# Sulfur reduction protein DsrE: antibody mutations and their predicted effects

The target is sulfur reduction protein DsrE from an unclassified Candidatus Bathyarchaeota.

Target sequence: MHFLFIISNPRLLIHLLGIAQASKEREHEVTIFFNEESVKLLLDHSALRGLEADMLACVTACEYSGIQEKDFVDGARMTSLGEVITIMEEADRTLFLG

Starting antibody, heavy and light variable domains, each numbered sequentially: VH: EVQLQESGPSLVKPSQTLSLTCSVTGDSVTNRGLSWIRKFPGNKLEYMGYIGKSGGTNYHPSLKSRISITRDTSKNQYYLQLNSVTTEDTATYYCASLRKYVWGAGTTVTVSS VL: DIVLTQSPATLSVTPGDSVSLSCRASQSVYKNLHWYQQKSHESPRLLIKYANQRMSGIPSRFSGSGSGTDFTLSINSVETEDFGMYFCQQFFENPPTFGGGTKLEIK

Predicted structure:
């Protein structure tokens, strides 16, 4: 199955990691969209170490925070809400954290 | 493994409606969305439109007045309908799941008198 | 719509040559740029997703680089099976759009 997680509250990182790990252990495809203040989590290489997921960051949130794509953990990229909507439309489950 | 196969007429007269079918194997049409894309002589590719997992459609503005994308869940097929064709609609037509990077082999349609 | 401009339109080379194909976007697509190969009478085959992620089964002589508006597909030591059309595609936003293609042909 393909799971899309949308995280907007960075305080929910622990819950995100637990659910994403459980999904990968069941061989599900995981995509995580980091929105609002949560985009800052992508700068923390140790906090996301070992996470096996496609990691997407809201372009607008990154611009407001002065965050550049080059500073992200490996495997993360910026994208628009337009791409996220198409991913959500095709995902089997979408979970909102925050 | 998902496979897509286009089918339909190879020749259509101007002003008629072009109707194509995309047959899906290895998955259900209720589990994914699908795009129609065409390649003109000269190799230019054009996105035509999309039908989503829920059945909602999105069409390129240049085609919106004459395109229709539908599906039949019992036959596991998608359909493209393009009304009022001209010779400028001569192309190879593809159905594709762009998010899964799967394309059909394409079917060439010539619009000619 | 985001316009993708590929250059050159045609690239004539001898097997063993190394080549670079360019794709330029009319606005930043960040890393949302994909490279396809299409040989005659075949469906397009994805080579590189998200600017630089080579797909499984694609030879290591293919590589992608760039972000923002400037992207390059590199083929190190072209082989005879590499001749054909190459397209870039963006899906940063709707509608997805494609470059005009580069034809790689034998000199």
């Amino acid at each position: 199955m393909h799971f899309l997680f949308i995280i907007s509250n960075p305080r929910l990182l622990i819950h995100l990691l637990g659910i994403a790990q459980a999904s990968k252990e069941r061989e599900h495809e995981v995509t995580i969209f980091f929105n609002e203040e949560s985009v800052k989590l992508l700068l923390d290489h140790s906090a996301l170490r070992g996470l096996e997921a496609d990691m997407l960051a809201c372009v607008t949130a990154c611009e407001y925070s002065g965050i550049q794509e080059k500073d992200f953990v490996d495997g993360a990229r910026m994208t628009s809400l337009g791409e996220v909507i198409t991913i959500m439309e095709e995902a089997d489950r979408t979970l909102f954290l925050g | 493994e998902v496979q897509l196969q286009e089918s339909g007429p190879s020749l259509v007269k101007p002003s008629q409606t072009l109707s194509l079918t995309c047959s899906v194997t290895g998955d259900s049409v209720t589990n994914r969305g699908l795009s129609w894309i065409r390649k003109f002589p000269g190799n230019k590719l054009e996105y035509m439109g999309y039908i989503g997992k829920s059945g909602g459609t999105n069409y390129h503005p240049s085609l919106k007045s004459r395109i229709s994308i539908t599906r039949d869940t019992s036959k596991n097929q998608y359909y493209l309908q393009l009304n009022s064709v001209t010779t400028e609609d001569t192309a190879t037509y593809y159905c594709a799941s762009l998010r899964k990077y799967v394309w059909g082999a394409g079917t060439t349609v010539t619009v000619s008198s | 719509d985001i316009v993708l401009t590929q250059s050159p339109a045609t690239l004539s080379v001898t097997p063993g040559d190394s080549v670079s194909l360019s794709c330029r976007a009319s606005q930043s697509v960040y890393k949302n740029l994909h490279w396809y190969q299409q040989k005659s009478h075949e469906s397009p085959r994805l080579l590189i997703k998200y600017a630089n992620q080579r797909m499984s089964g694609i030879p290591s002589r293919f590589s992608g680089s760039g972000s923002g508006t400037d992207f390059t597909l590199s083929i190190n030591s072209v082989e005879t099976e590499d001749f054909g059309m190459y397209f870039c595609q963006q899906f940063f936003e709707n509608p997805p759009t494609f470059g005009g293609g580069t034809k790689l042909e034998i000199k």

The structures and the direction of every binding change below were computed, and no measurement has confirmed them.

## Heavy Y50R/G52P with light N32D/Y50Q

In the parent, heavy Y50 in CDR-H2 hydrogen-bonds to target E90, while neighbouring G52 has no steady contact. Light N32 in CDR-L1 bonds to R77 and to the backbone of M78. Light Y50 in CDR-L2 packs against R77 and bonds to R77 and E83. What happens when all four change together?

Result: a large predicted loss, so the parent stays. The model finds no reliable placement for the variant. Three contacting residues change at once, and the contacts cannot say which matters most.

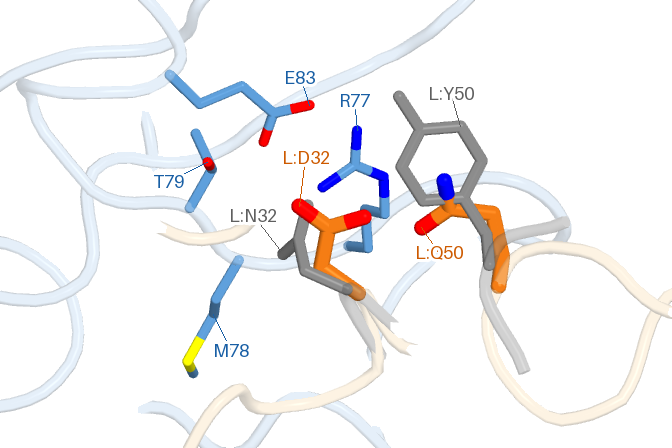
Light N32D and Y50Q near target R77, M78, T79 and E83, with old side chains in gray, new ones in orange and the target in blue. Dashes in these pictures mark polar contacts in a single prediction; a bond that most other predictions lack is treated as absent in the text.

## Heavy Y50M/K53M with light Y50W/F92P

Heavy K53, also in CDR-H2, lies along E90, forms a salt bridge with D92 and bonds to the backbone of A91. Light F92 in CDR-L3 packs on V59, T79 and S80, and its backbone bonds to S80. Both tyrosines at position 50 change too. Can methionine, tryptophan and proline take over these roles?

Result: the variant ranks far lower, and the parent is kept. No trustworthy pose emerges. One likely contributor is K53M, since methionine has no positive charge to offer D92.

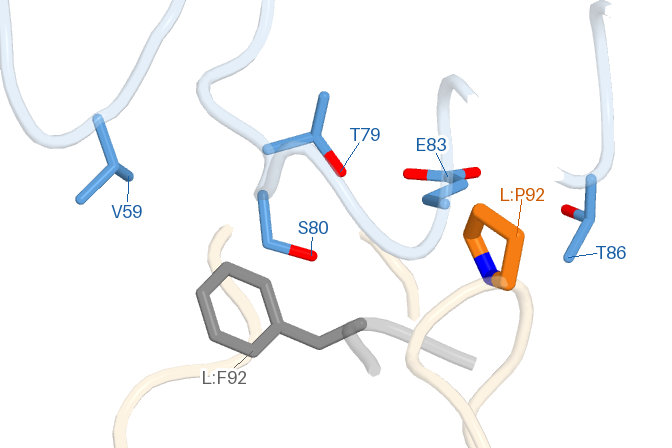
Light F92P laid onto the earlier design's pose, near target V59, T79, S80, E83 and T86.

## Light Y30L

Light Y30 in CDR-L1 packs on V59 and M78 and hydrogen-bonds to E63. This mutation stands alone. Is a greasy side chain enough here?

Result: binding is predicted to be strongly impaired, and the parent is unchanged. The model no longer settles on a pose. Leucine is hydrophobic but has neither an aromatic ring nor a hydroxyl, so it probably cannot serve both the greasy surface and E63.

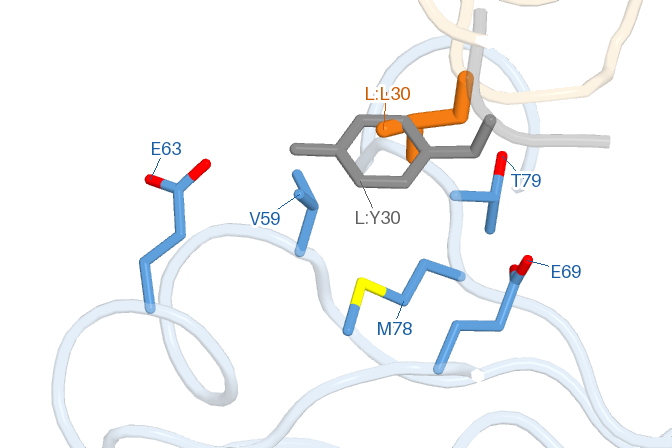
Light Y30L near target V59, E63, E69, M78 and T79.

## Heavy G52F with light Y30F/N32D/Y50R

Now Y30 keeps its ring but loses its hydroxyl, the group that lets it hydrogen-bond to E63. N32, which holds R77 and the M78 backbone, becomes an acid. Light Y50, beside R77 and E83, becomes arginine, and heavy G52, without a steady contact, becomes phenylalanine. Does keeping the ring at position 30 suffice?

Result: another large predicted loss; the parent remains. The interface is not confidently modelled. The missing hydroxyl may contribute, but the other three mutations prevent a clean answer.

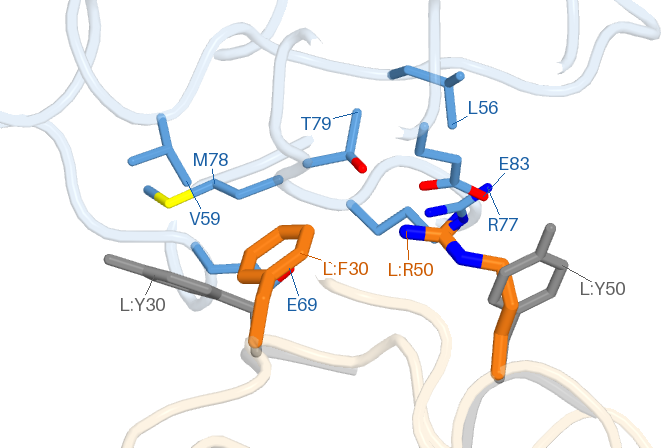
Light Y30F and Y50R laid onto the earlier design's pose, near target L56, V59, E69, R77, M78, T79 and E83.

## Heavy G52S/R99Y with light A51V/F91L

Heavy R99 in CDR-H3 packs on E83, I87 and E90, with a salt bridge to E83 and a hydrogen bond to T86. Light F91 in CDR-L3 packs on T86. Heavy G52 and light A51 make no steady contact. What does replacing the arginine with tyrosine do in this company?

Result: essentially no predicted change, so the parent stays. S52 bonds to and packs on E89, while Y99 packs on H2, I87 and E90. L91 only grazes E83, and V51 touches nothing steadily. Heavy K53 gains packing on E89 but loses its salt bridge with D92. New contacts and lost charge pairs may roughly cancel.

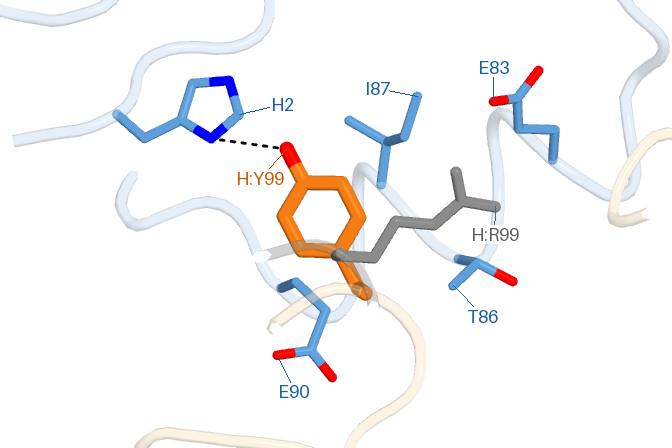
Heavy R99Y near target H2, E83, T86, I87 and E90.

## Light E93N

Light E93 in CDR-L3 makes only marginal contact with S80. Does a neutral amide do better beside this small polar residue?

Result: the variant ranks level with the parent, which is retained. N93 gains a hydrogen bond to S80, yet the ranking does not move. A single polar contact here appears to be worth little in the prediction.

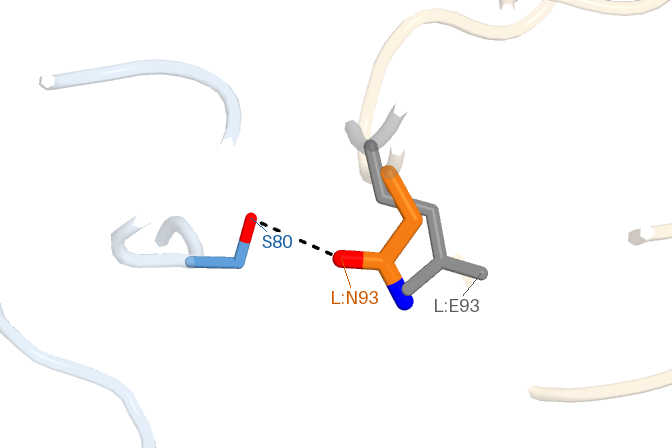
Light E93N near target S80.

## Light K31Y

Light K31 in CDR-L1 lies against E69, pairing a basic side chain with an acidic one. Can an aromatic ring replace it?

Result: a predicted loss, clear but not among the largest, and the parent stands. The pose becomes uncertain. Tyrosine carries no positive charge, so the likely cost is lost attraction to E69.

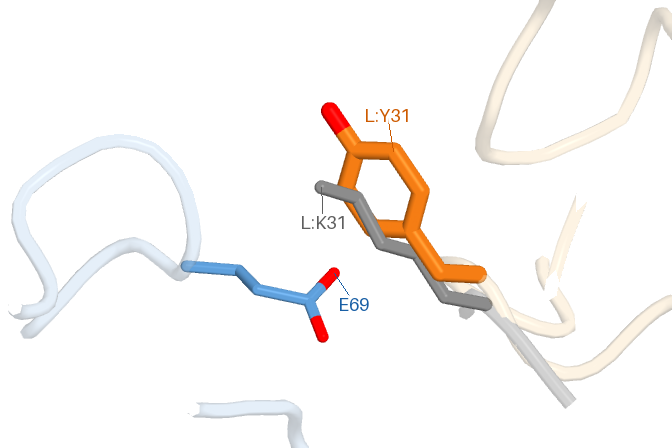
Light K31Y near target E69.

## Heavy G52H with light N32Q

Glutamine has the same amide group as asparagine on a longer side chain. Light N32 uses its side chain to bond to R77 and the M78 backbone; heavy G52 still has no steady contact. Does the extra length matter?

Result: the pair is predicted to impair binding severely, and the parent is not replaced. No dependable pose is found. The longer amide may fit poorly, although histidine at heavy 52 could equally be responsible.

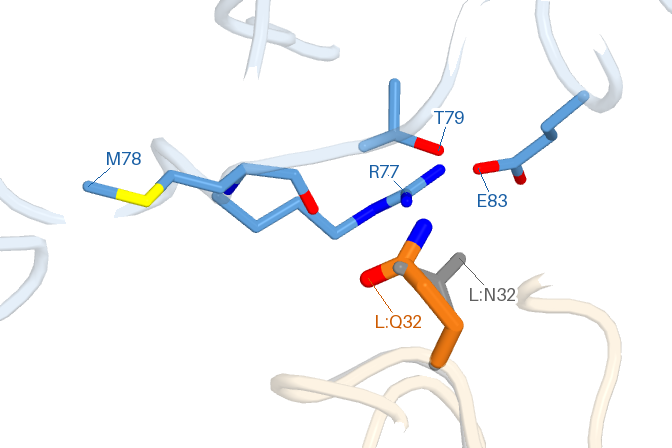
Light N32Q laid onto the earlier design's pose, near target R77, M78, T79 and E83.

## Heavy S54W with light Y30T/F92P/N94H

Light Y30 and F92 both pack on V59, with Y30 also reaching M78 and E63, and F92 reaching T79 and S80. Light N94 lightly touches G82 and T86, and heavy S54 has no steady contact. Can the site spare both aromatic rings?

Result: a large predicted loss; the parent holds. The modelled complex is not confident. Threonine and proline offer far less hydrophobic surface to V59, a plausible reason, though all four mutations arrive together.

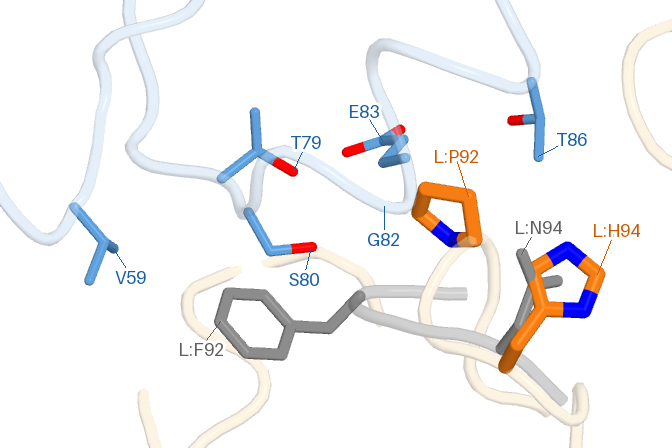
Light F92P and N94H laid onto the earlier design's pose, near target V59, T79, S80, G82, E83 and T86.

## Heavy G56V/R99Y

R99Y returns, this time with G56V in CDR-H2. R99 contacts E83, T86, I87 and E90; G56 has no steady contact. Does the new partner change the outcome?

Result: a predicted gain, and this variant becomes the parent. V56 packs on E89, and Y99 on I87 and E90. Heavy Y50 adds packing on T86, and the backbone of K53 bonds to E89. K53 loses its salt bridge with D92, but heavy R32 gains one. Extra packing around E89 may help, though neither mutation can be credited alone.

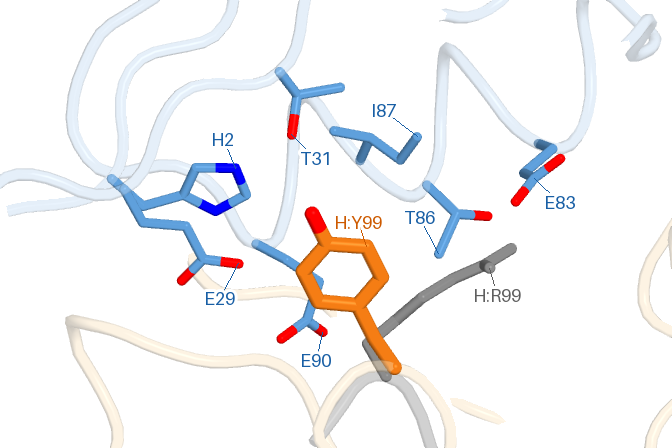
Heavy R99Y near target H2, E29, T31, E83, T86, I87 and E90.

## Light Y50R

Light Y50 packs on R77 and hydrogen-bonds to R77 and E83. Arginine now replaces it alone, bringing a positive charge close to another. Does that repulsion decide the matter?

Result: the variant ranks higher and becomes the new parent. R50 packs on D54 and R77 and forms a salt bridge with D54, despite the like charge of R77. Light F91 now packs on R77 and E83. Attraction to D54 probably offsets the repulsion.

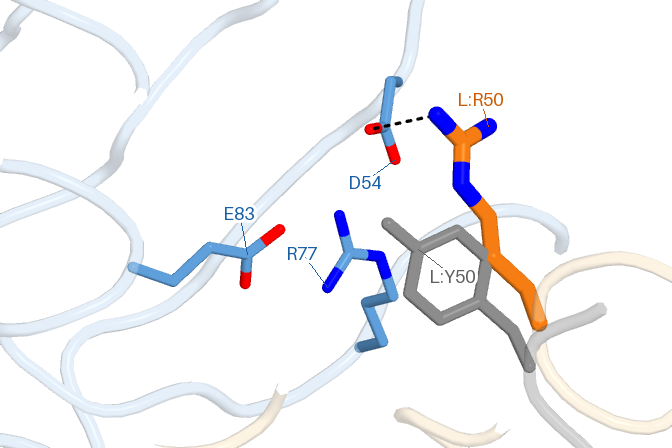
Light Y50R near target D54, R77 and E83.

## Heavy Y50H/K53E

In this parent, heavy Y50 packs on E89 and E90 and bonds to E90. K53 packs on E89, its backbone bonds to E89, and its side chain bonds to the backbone of A91. What follows from reversing the charge at 53?

Result: a large predicted loss, leaving the parent in place. The pose is lost. Glutamate would sit among E89, E90 and D92, so repulsion is a likely cause, with Y50H a possible contributor.

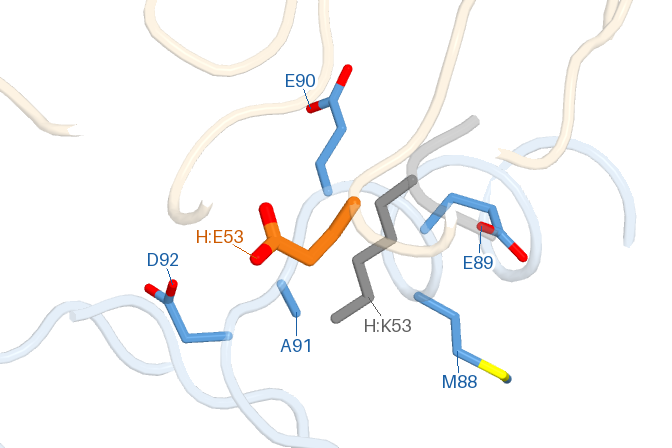
Heavy K53E near target M88, E89, E90, A91 and D92.

## Heavy K100R with light R50T/N94K/P96L

Heavy K100 in CDR-H3 forms a salt bridge with E29. Light R50 pairs with D54 but crowds R77, N94 touches G82 and T86 lightly, and P96 has no steady contact. Can light 50 give up its charge?

Result: this combination is predicted to improve binding and becomes the parent. T50 still packs on R77, and K94 hydrogen-bonds to T86. R100 and L96 have no steady contact. Relief of the repulsion at R77 may outweigh the lost D54 pair, but the gain belongs to the set of four.

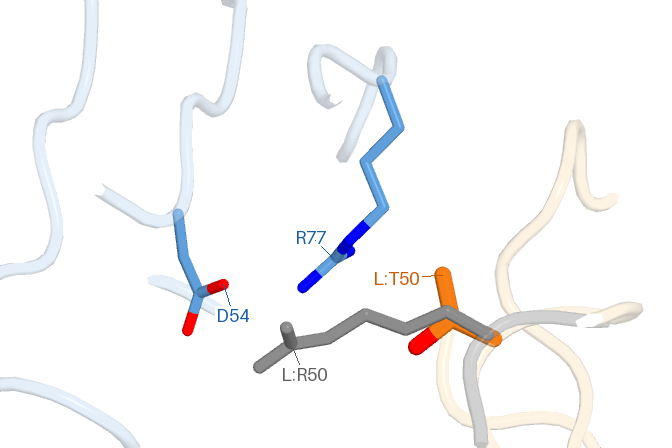
Light R50T near target D54 and R77.

## Heavy R32E with light Y30K

Heavy R32 in CDR-H1 packs on E90, bonds to its backbone and forms a salt bridge with D92. Light Y30 packs on V59, E69 and M78 and bonds to E63. What if one becomes acidic and the other basic?

Result: binding is predicted to be greatly weakened, and the parent stays. No firm pose survives. An acid at heavy 32 would face E90 and D92, so repulsion probably contributes; Y30K also removes an aromatic ring.

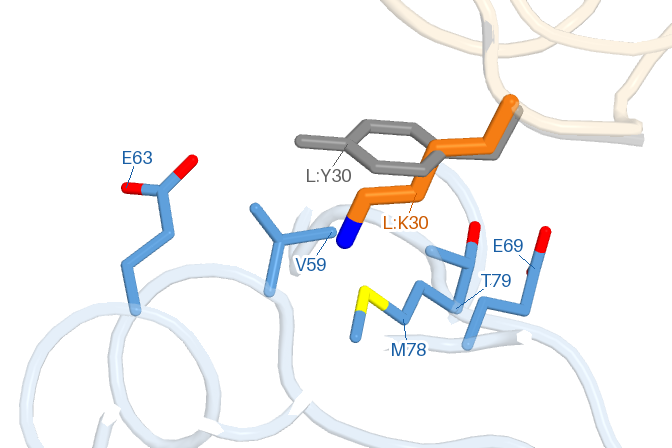
Light Y30K laid onto the earlier design's pose, near target V59, E63, E69, M78 and T79.

## Heavy L34F/G52D/Y99H with light K94R

Heavy Y99 bonds to H2 and packs on H2 and E90. L34 and G52 only graze E90 and E89, and light K94 bonds to T86. Are these smaller adjustments tolerated?

Result: the variant ranks far lower, and the parent is kept. Here contacts remain visible. R94 forms a salt bridge with E89, and light N32 gains bonds to T79 and E83. However, H99 keeps only E90, F34 has no steady contact, and heavy R32 and Y50 lose contacts with E90. D52 lies close to E89, where like charges probably repel.

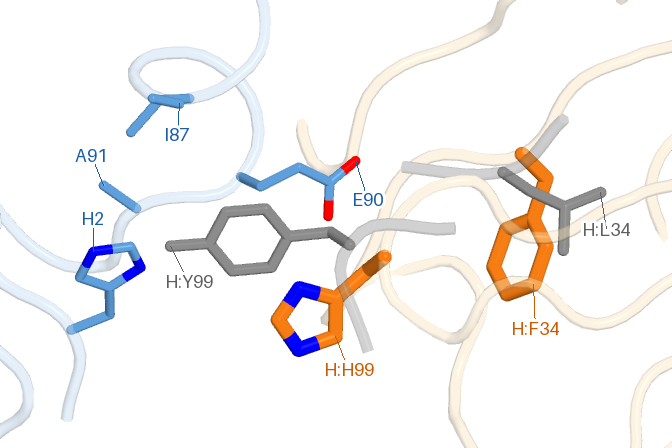
Heavy Y99H and L34F near target H2, I87, E90 and A91.

## Heavy G33P/K53Y

The backbone of heavy G33 in CDR-H1 bonds to E90. K53 contacts E89 and A91 as before. Can a rigid proline and an uncharged ring stand in?

Result: a large predicted loss, with no change of parent. The model cannot place the variant confidently. Tyrosine lacks lysine's positive charge, a likely drawback beside these acids, but G33P may matter as much.

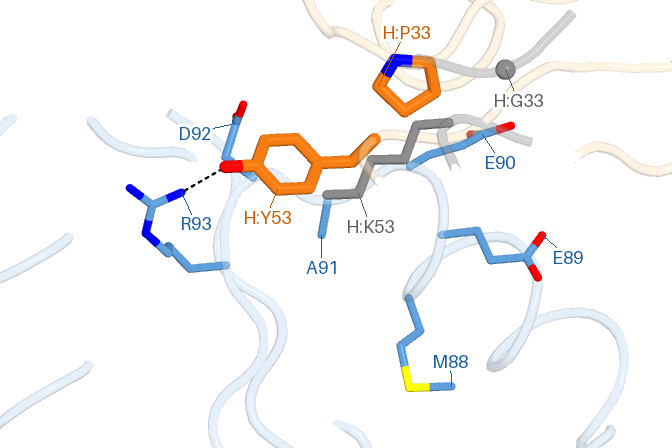
Heavy K53Y and G33P near target M88, E89, E90, A91, D92 and R93.

## Heavy N31K/K53L with light Y30M/K31N

Heavy N31 barely meets E90, while K53 contacts E89 and A91. Light Y30 spans V59, E69, M78 and E63, and K31 packs on E69. Does an added lysine at heavy 31 make up for changes at the other three?

Result: no; the predicted loss is large, and the parent remains. The pose is again unreliable. Two positive charges beside acidic residues disappear, which may explain part of the drop.

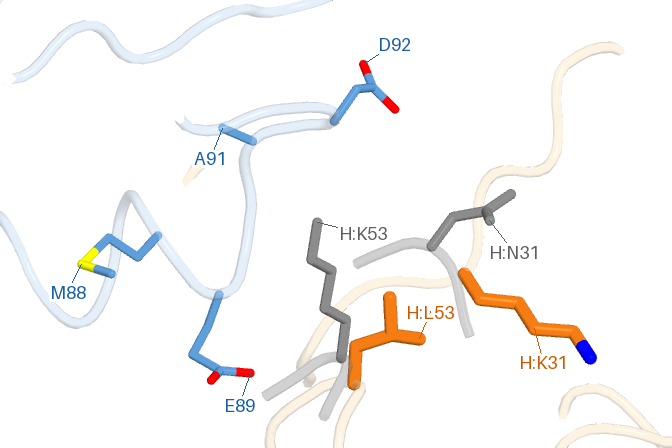
Heavy K53L and N31K laid onto the earlier design's pose, near target M88, E89, A91 and D92.

## The final design

The best design is the parent set by heavy K100R with light R50T/N94K/P96L, which also carries heavy G56V/R99Y. It is predicted to bind far better than the starting antibody.

Final antibody, heavy and light variable domains: VH: EVQLQESGPSLVKPSQTLSLTCSVTGDSVTNRGLSWIRKFPGNKLEYMGYIGKSGVTNYHPSLKSRISITRDTSKNQYYLQLNSVTTEDTATYYCASLYRYVWGAGTTVTVSS VL: DIVLTQSPATLSVTPGDSVSLSCRASQSVYKNLHWYQQKSHESPRLLIKTANQRMSGIPSRFSGSGSGTDFTLSINSVETEDFGMYFCQQFFEKPLTFGGGTKLEIK

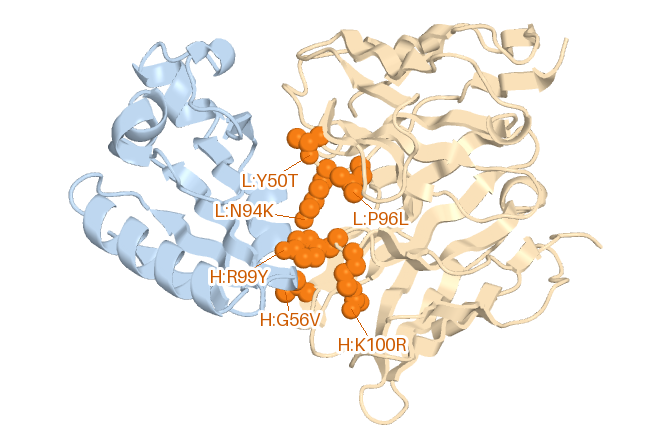
The whole final complex, with the target in pale blue, the antibody in pale orange and the side chains that differ from the start as orange spheres.

## What this target wants from a binder

The predictions favor a heavy chain that suits the acidic stretch E89, E90 and D92. Positive charge at R32 and K53 fits there, and every replacement tried at either position loses, though always alongside other mutations. Heavy Y50 also looks worth keeping, with the same doubt. Acids facing this stretch are best avoided. Tyrosine at heavy 99 and valine at 56 appear together in a gain, but tyrosine at 99 showed no benefit in other company.

On the light chain, Y30 is the clearest requirement: leucine alone costs a great deal, and no other replacement succeeds in combination. It calls for an aromatic ring with a hydroxyl, serving V59, M78 and E63. K31 should stay basic beside E69, as the tyrosine swap shows. N32 and F92 are probably best left as they are, since their replacements fail only in mixed sets.

Light 50 is more flexible. Arginine alone improves on tyrosine, and threonine then appears in a better set. Light 93 seems to matter little.